# Side-chain replacements in a nanobody against a viral terminase

The target was a terminase sequence from a viral metagenome.

Target sequence: MNKEKTPDVEKEVEKQTEVEDLSSVDIGLDNTAQVEIYAKERFNCAVGYQTLYVRASAVRASVRANKAVGNPEAAEHFGKQLAELERDISHCLRGIKEIDFLCPEAKKRMQEMAKTAK

Starting nanobody, numbered sequentially like the target and not by an antibody scheme: EVQLVESGGGQVETGGSLRLSCQASGSVSSIRAYAWFRQRPGKEREFVATISRSLGFTTYGSSVKGRFTISRDNAKSTVYLQMNSLKPEDTAVYYCYALLRRGFSWGQGTQVTVSS

Co-folded model of the target and the binder:
């Protein structure tokens, strides 16, 4: 049962401070394929963040429960899973921030795709 | 820089299956996502499927969803497109595409022909 509200991905992206220096990256001329794939990758990272956040919340609860019952082997097992999930979450958020720098149109294109799908 | 080489194209009957492969070489660690596009006769190049390199998230074009599956093997720097339940309208040149941290790359394409 997942009762924890997922944070707003756009606000979490703004908190990311560890991104590569992309100032020297050659951002080629926009074309339909490049913008489309950036938008789809941005969408995948946003949905991935939300899915991973839900899983991380459940695993975090398992860590707490096993600590409470005095089962440190199980708590350590779930703790390692939690660490891996947190790394994947950070990857999604940094990926979104980098996409927004490299292809500013990707966010708008992604939002347009979401409206059309409804 | 990344080079992409497609293989696995050919002719197949309606209802048949075909698996395309695309091997990446060069700066493969810079790949953010793989994708497949296709160009049907007389039409512009259109999106088919994409997969995130790191976490494997996928998205499909509406005309192929449920029939095509994209996958990747990061150890071999290879992306695949499994095409099932093929239809004559799937006849096209299929292009591998890699979205990089710095730019992009296209393969040269492989022909898929689905006969009636």
């Amino acid at each position: 049962m997942n009762k924890e509200k997922t944070p707003d991905v756009e606000k979490e992206v703004e908190k990311q401070t560890e991104v590569e220096d992309l100032s020297s990256v050659d951002i080629g001329l926009d074309n339909t394929a490049q913008v489309e794939i950036y938008a789809k990758e941005r969408f995948n990272c946003a949905v991935g963040y939300q899915t991973l956040y839900v899983r991380a919340s459940a695993v975090r609860a398992s860590v707490r429960a096993n600590k409470a019952v005095g089962n440190p082997e199980a708590a350590e097992h779930f703790g390692k899973q939690l660490a891996e999930l947190e790394r994947d979450i950070s990857h999604c958020l940094r990926g979104i921030k980098e996409i927004d720098f490299l292809c500013p149109e990707a966010k708008k294109r992604m939002q347009e795709m979401a409206k059309t799908a409804k | 820089e990344v080079q992409l080489v497609e293989s696995g194209g050919g002719q197949v009957e309606t209802g048949g299956s075909l698996r395309l492969s695309c091997q990446a070489s060069g700066s493969v660690s810079s790949i953010r996502a793989y994708a497949w596009f296709r160009q049907r006769p007389g039409k512009e190049r259109e999106f088919v499927a994409t997969i995130s390199r790191s976490l494997g998230f996928t998205t499909y074009g509406s005309s192929v969803k449920g029939r095509f599956t994209i996958s990747r093997d990061n150890a071999k720097s290879t992306v695949y497109l499994q095409m099932n339940s093929l239809k004559p309208e799937d006849t096209a040149v299929y292009y591998c595409y890699a979205l990089l941290r710095r730019g992009f790359s296209w393969g040269q394409g492989t022909q898929v022909t689905v006969s009636s």

All structures and binding effects described here were predicted from computer models, not measured.

## T59N

The first variant put asparagine in place of binder Thr59, a CDR2 residue that hydrogen-bonded to target Asn44. The replacement was predicted to impair binding, and the starting nanobody remained the working design. The variant could not be placed reliably on the target, so its contacts were unknown. Asparagine can also form hydrogen bonds, but its short amide side chain may have had the wrong reach or angle for Asn44.

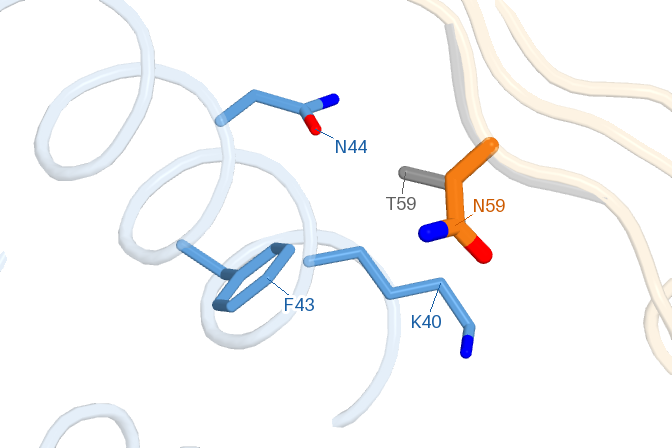
T59N near target Lys40, Phe43 and Asn44, with the variant laid onto the earlier design's pose and the old side chain in gray, the new one in orange and target residues in blue. Here and below, any dashes link polar atoms that lie close in one sampled model; a bond that most other predictions lack is treated as absent in the text.

## F104I

In CDR3, binder Phe104 lay against target Gln34. Changing it to isoleucine was disfavored by the calculation, and the working design kept phenylalanine. No dependable binding arrangement emerged. A branched hydrocarbon offers neither a flat face nor a hydrogen-bonding group to a glutamine, which might explain the result.

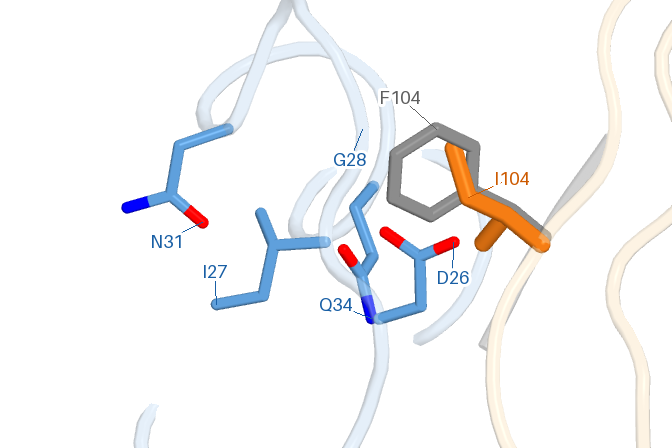
F104I beside target Asn31 and Gln34 and the nearby Asp26, Ile27 and Gly28.

## S54A

Binder Ser54, in CDR2, rested against target His91 and was replaced with alanine. This was predicted to strengthen binding, and the variant became the working design. Ala54 touched the same histidine, so the contacts alone did not explain the gain. A compact methyl group may simply have suited the ring better than serine's polar tip.

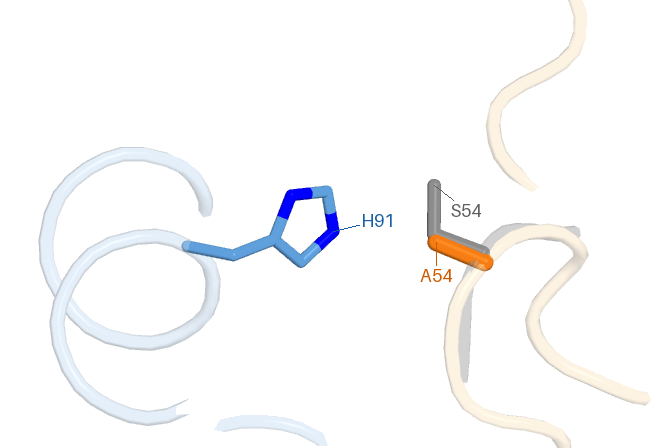
S54A next to target His91.

## A54L

Leucine was then substituted for the new binder Ala54, still beside target His91. The calculation disfavored it, and alanine stayed. Leu54 also touched His91, but binder Phe57 lost its contact with target Cys92, while binder Arg102 gained a hydrogen bond to the backbone of target Asp21. The longer side chain may have nudged CDR2 out of its best fit.

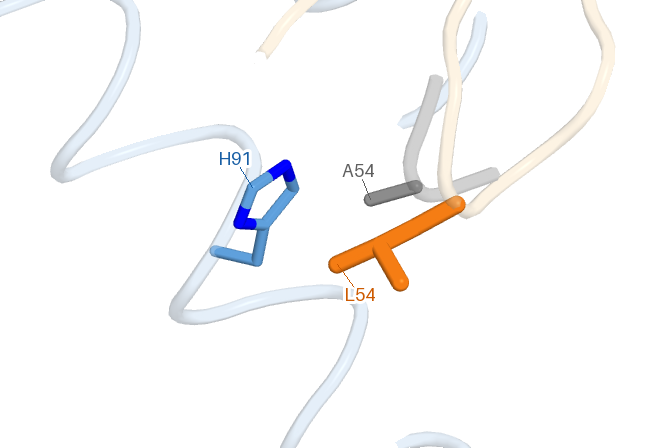
A54L with target His91.

## A33V + R102H

This variant changed binder Ala33 in CDR1, which only grazed target Ile37 and Glu41, and binder Arg102 in CDR3, which lay against target Val25. Predicted binding was essentially unchanged, and neither replacement was kept.

Val33 made fuller contact with Ile37 and Glu41, whereas His102 hardly reached Val25. Elsewhere, binder Ala35 lost contact with target Ile37, binder Thr50 with target Lys40, and binder Thr59 no longer hydrogen-bonded to target Asn44. Gains and losses may have cancelled, though the separate effects of the replacements were unknown.

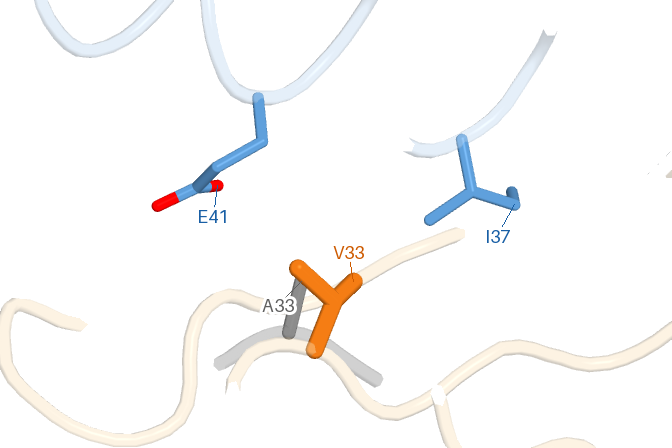
A33V facing target Ile37 and Glu41.

## A54T

Threonine was tried in place of binder Ala54, the CDR2 neighbor of target His91. The calculation showed no clear preference, so the working design retained alanine. Thr54 preserved the histidine contact, and the backbone of binder Phe57 gained a hydrogen bond to target Asn44. Since threonine carries both a methyl and a hydroxyl, the site apparently tolerated some polarity in a short side chain that also offered nonpolar surface.

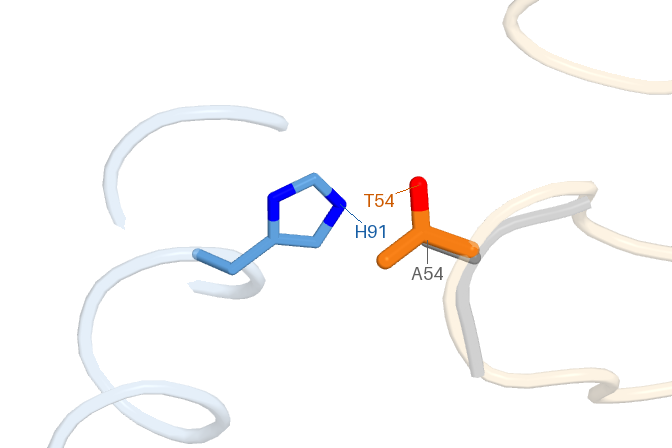
A54T alongside target His91.

## R32S

Binder Arg32, in CDR1, formed a salt bridge with target Glu98 and lay against target Glu41 and Ile99. Shortening it to serine was predicted to weaken binding greatly, and arginine was retained. The model found no convincing placement for the variant. Serine lacks both the positive charge that complemented this acidic patch and the length to reach across it, and either loss could have mattered.

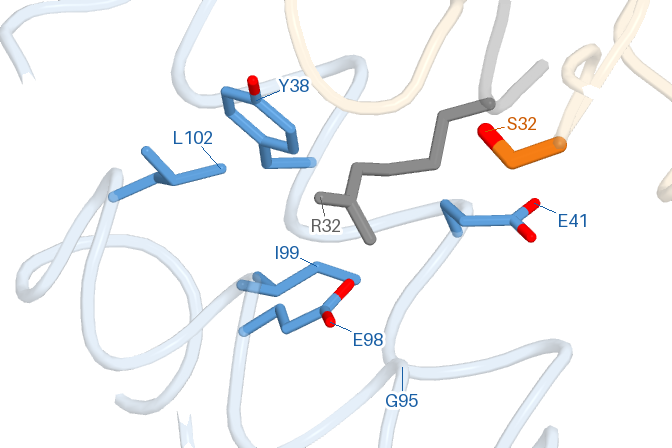
R32S among target Tyr38, Glu41, Gly95, Glu98, Ile99 and Leu102.

## S52F + G103F

Phenylalanine replaced both binder Ser52, a CDR2 residue hydrogen-bonded to target Glu41, and binder Gly103, which brushed target Gln34 from CDR3. Together they were predicted to impair binding, and both were dropped.

Phe52 lay against target Ile37, Lys40 and Glu41 without the hydrogen bond, while Phe103 found no consistent partner. Binder Arg32 traded its packing against target Glu41 and Ile99 for a salt bridge with Glu41, and binder Thr50 lost target Lys40. In CDR3, Leu99 reached target Gln34 and the Leu100 backbone hydrogen-bonded to target Tyr38. Covering a carboxylate with a nonpolar ring may have been costly, but losing a flexible glycine could also have contributed.

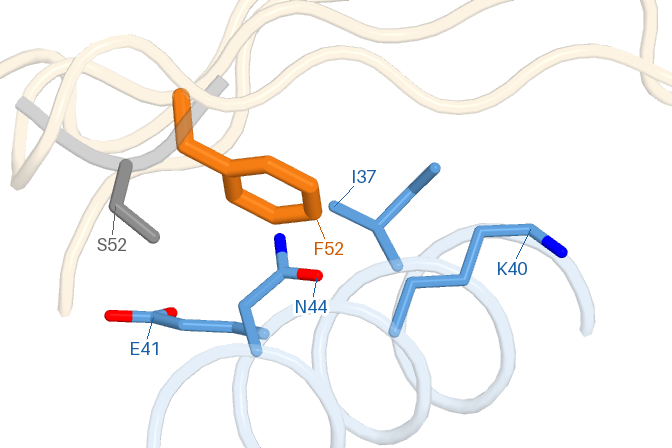
S52F with target Ile37, Lys40, Glu41 and Asn44.

## S52R + R101Y

Binder Ser52, the hydrogen-bond partner of target Glu41, became arginine, while binder Arg101 in CDR3, then salt-bridged to target Glu20, became tyrosine. The pair was strongly disfavored by the calculation and was discarded. No trustworthy complex was available to inspect. Arginine could in principle pair with Glu41 but may have been too large for the space, and tyrosine removed a positive charge from CDR3. Neither explanation was tested alone.

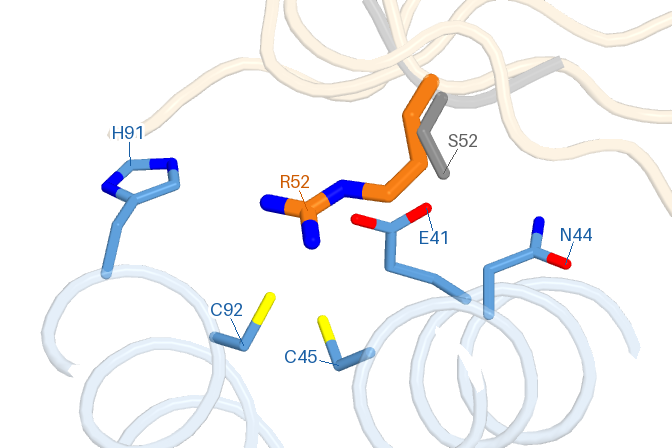
S52R near target Glu41, Asn44, Cys45, His91 and Cys92.

## F104N

Binder Phe104, whose ring rested on target Gln34, was changed to asparagine. Binding was predicted to improve, and Asn104 joined Ala54 in the working design. The new side chain hydrogen-bonded to Gln34. A neutral amide can both donate to and accept from a glutamine, so it plausibly matched this polar spot better than phenylalanine or isoleucine had.

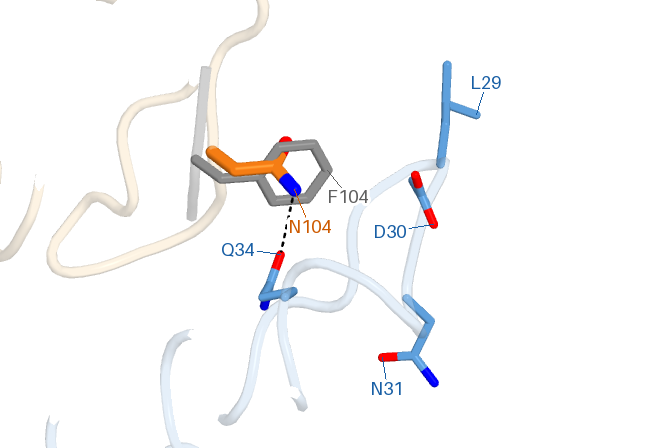
F104N beside target Leu29, Asp30, Asn31 and Gln34.

## Y97F + N104D

These CDR3 replacements removed the hydroxyl from binder Tyr97, which lay against target Ala33 and Ile37, and put a negative charge on binder position 104, where asparagine hydrogen-bonded to target Gln34. The combination was predicted to weaken binding, leaving the working design as it was.

Phe97 kept the old contacts and added Gln34. Asp104 lay against Gln34 and hydrogen-bonded to it and to target Asn31. Binder Leu99 also reached Gln34, and binder Arg102 hydrogen-bonded to target Ser24. These richer contacts did not explain the decline. A carboxylate near target Asp30 may have been unfavorable, or the tyrosine hydroxyl may have been useful.

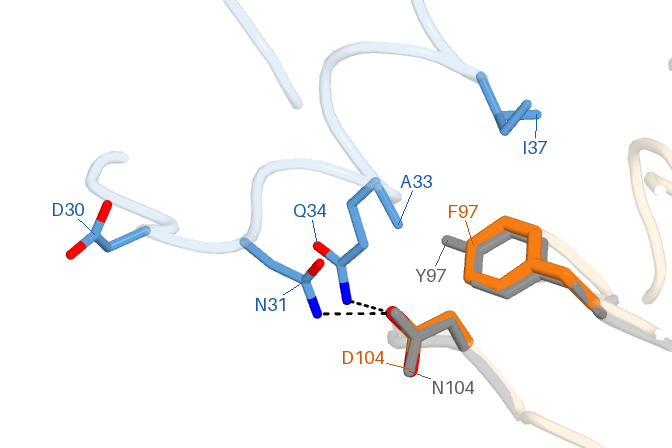
Y97F + N104D with target Asp30, Asn31, Ala33, Gln34 and Ile37.

## L99I

Binder Leu99, in CDR3, sat against target Ile37 and Tyr38 and was exchanged for its isomer, isoleucine. The calculation predicted a large loss of binding, so leucine remained.

Ile99 kept both partners and added target Glu41, but the surrounding interface shifted. Binder Phe47 lost target Glu36, binder Tyr97 lost target Ala33, and the hydrogen bond from binder Asn104 moved from Gln34 to the backbone of target Ile27. Binder Arg32 and Ala33 gained contacts with target Gly95 and Glu41, respectively. With size and hydrophobicity unchanged, shape was the likely cause: branching closer to the backbone may have altered how the nanobody sat on the helix.

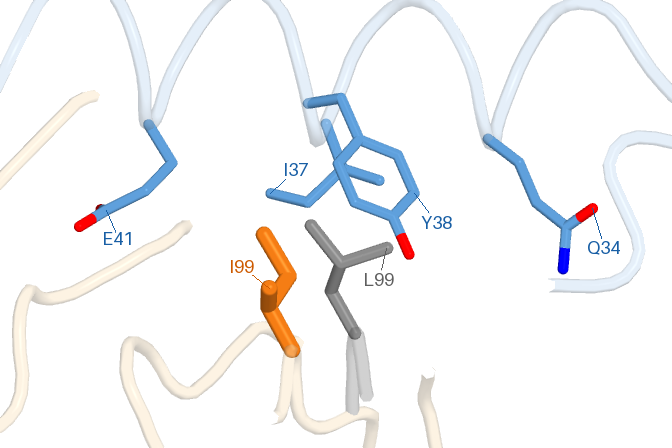
L99I against target Gln34, Ile37, Tyr38 and Glu41.

## R102L

By this stage, binder Arg102 only skimmed target Ser24. Replacing it with leucine made no appreciable difference to predicted binding, and the replacement was not adopted. Leu102 settled against target Val25, while binder Arg32 lost contact with target Ile99. The hydrophobic pairing with this target loop apparently brought little net benefit.

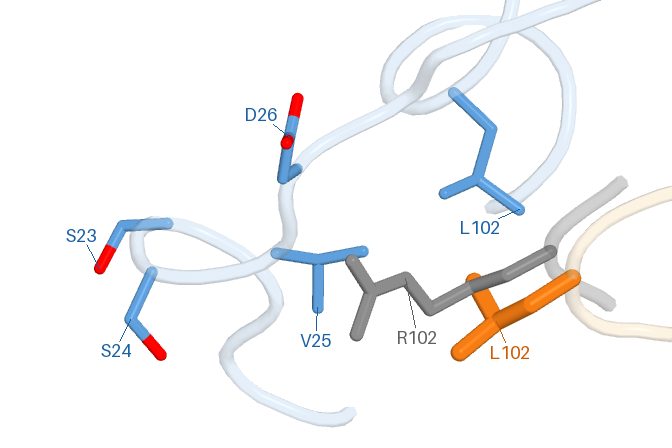
R102L near target Ser23, Ser24, Val25, Asp26 and Leu102.

## R102N

Asparagine was also substituted for binder Arg102, with its light touch on target Ser24. The calculation rated this variant about level with the working design, which kept arginine. Asn102 lay against target Val25, as leucine had. Similar results for charged, nonpolar and neutral polar side chains suggested that this position contributed little specificity.

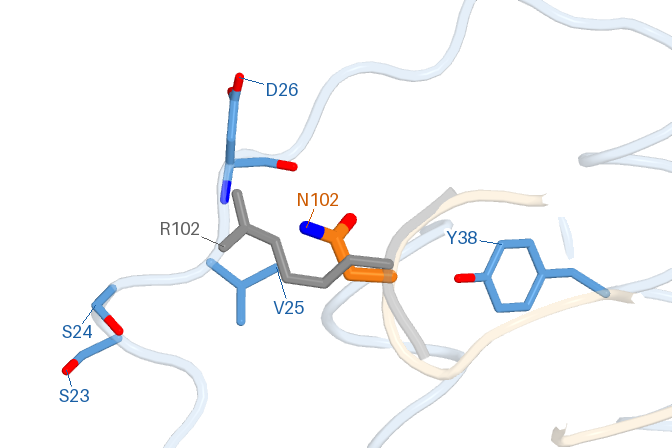
R102N near target Ser23, Ser24, Val25, Asp26 and Tyr38.

## T59Q + N104Q

Glutamine replaced binder Thr59, which touched target Lys40 and hydrogen-bonded to target Asn44, and binder Asn104, which hydrogen-bonded to target Gln34. The calculation favored this variant, and both replacements entered the working design.

Gln59 lay against Lys40 and Asn44, kept the hydrogen bond to Asn44 and added another to the Lys40 backbone. Gln104 rested on Gln34 without the earlier hydrogen bond. The extra methylene may have given Gln59 a reach that asparagine lacked at that position, but the gain could be credited only to the pair.

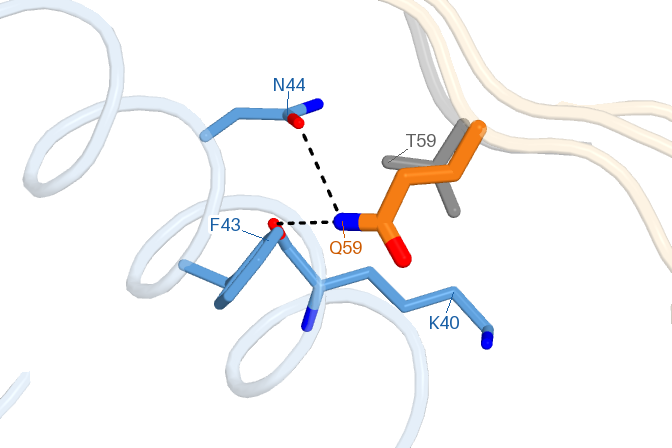
T59Q with target Lys40, Phe43 and Asn44.

## L99Y

Tyrosine was introduced at binder Leu99, which still lay against target Ile37 and Tyr38. This was predicted to impair binding severely, and the working design kept leucine. The variant had no well-defined position on the target. A rigid, larger ring probably fitted poorly in a space where even isoleucine had been disfavored.

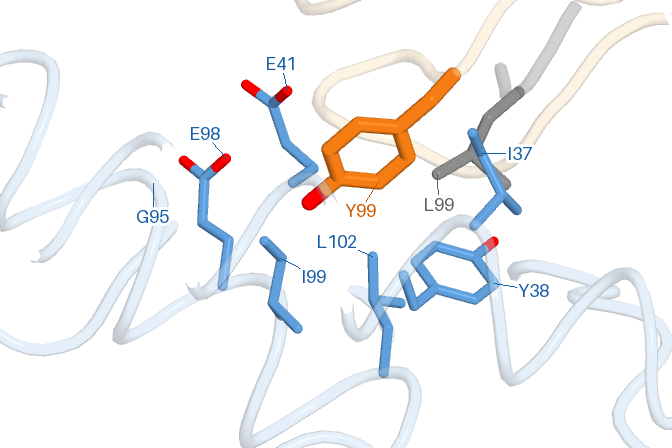
L99Y among target Ile37, Tyr38, Glu41, Gly95, Glu98, Ile99 and Leu102.

## A33G + F57W

Binder Ala33, at the fringe of target Ile37 and Glu41, became glycine, and binder Phe57, lying against target Asn44, Gly48 and Cys92, became tryptophan. Predicted binding weakened sharply, and neither replacement was carried forward.

Gly33 made no persistent contact, and Trp57 kept Asn44 and Gly48 but lost Cys92. Binder Ser52 lost its hydrogen bond to target Glu41, and binder Arg101 lost the salt bridge it had by then formed with target Glu98. The larger ring may have displaced CDR2, or glycine may have loosened CDR1.

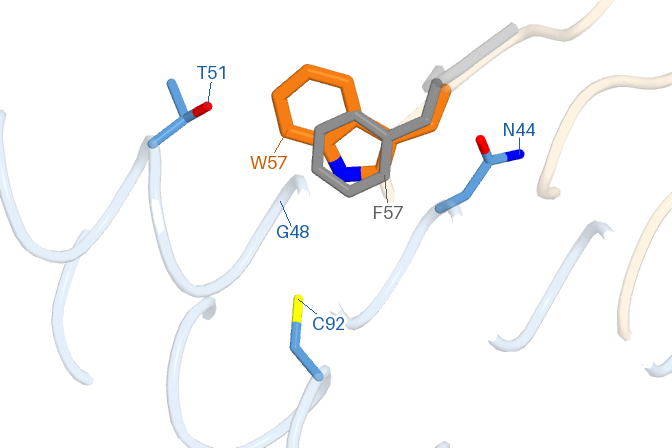
F57W with target Asn44, Gly48, Thr51 and Cys92.

## The resulting design

The best design overall carried S54A + T59Q + F104Q relative to the start. It was predicted to bind far more strongly than the starting nanobody, with a confidently modelled interface.

Final sequence: EVQLVESGGGQVETGGSLRLSCQASGSVSSIRAYAWFRQRPGKEREFVATISRALGFTQYGSSVKGRFTISRDNAKSTVYLQMNSLKPEDTAVYYCYALLRRGQSWGQGTQVTVSS

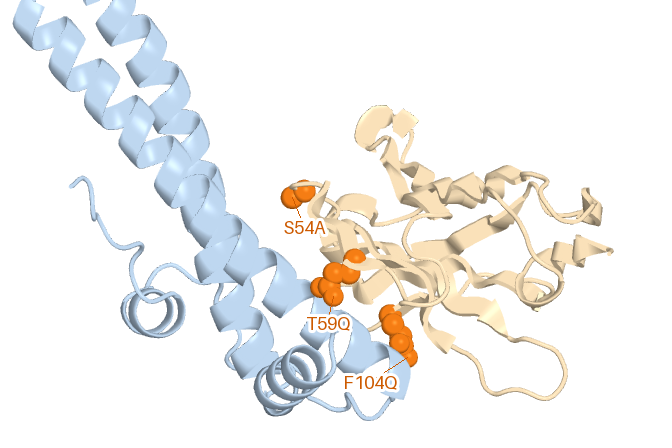
The whole final complex, with the target in pale blue, the binder in pale orange and the side chains that differ from the start as orange spheres.

## What the predictions favored for this target

The modelled interface centered on the target helix from Ala33 to Asn44. Binder Ala35, Phe37, Phe47, Tyr97 and Leu99 gathered around target Ile37, and binder Trp106 covered target Ala33. Most of these were never varied, but at binder position 99 the predictions strongly favored leucine over isoleucine or tyrosine.

Beside that hydrophobic core, they favored a long, positive side chain at binder position 32, facing target Glu98. Binder Arg101 paired with the same glutamate in the final model. The small hydrogen-bonding Ser52 at target Glu41 and the Phe57 ring at target Asn44, Gly48 and Cys92 also appeared worth preserving, although positions 52, 57 and 101 were only changed alongside other replacements.

At the polar contacts, the calculation favored a neutral amide at binder position 104 facing target Gln34, with glutamines at 59 and 104 the best combination tried. Beside target His91, binder position 54 did best with alanine or threonine, while position 102 accepted varied chemistry.

The predictions argued against serine at binder position 32, leucine at 54, asparagine at 59 and isoleucine at 104, and less directly against bulky residues at 52, tryptophan at 57 and a negative charge at 104. Additional contacts often came without better predicted binding, so a close fit in shape and charge appeared to matter more than touching more of the target.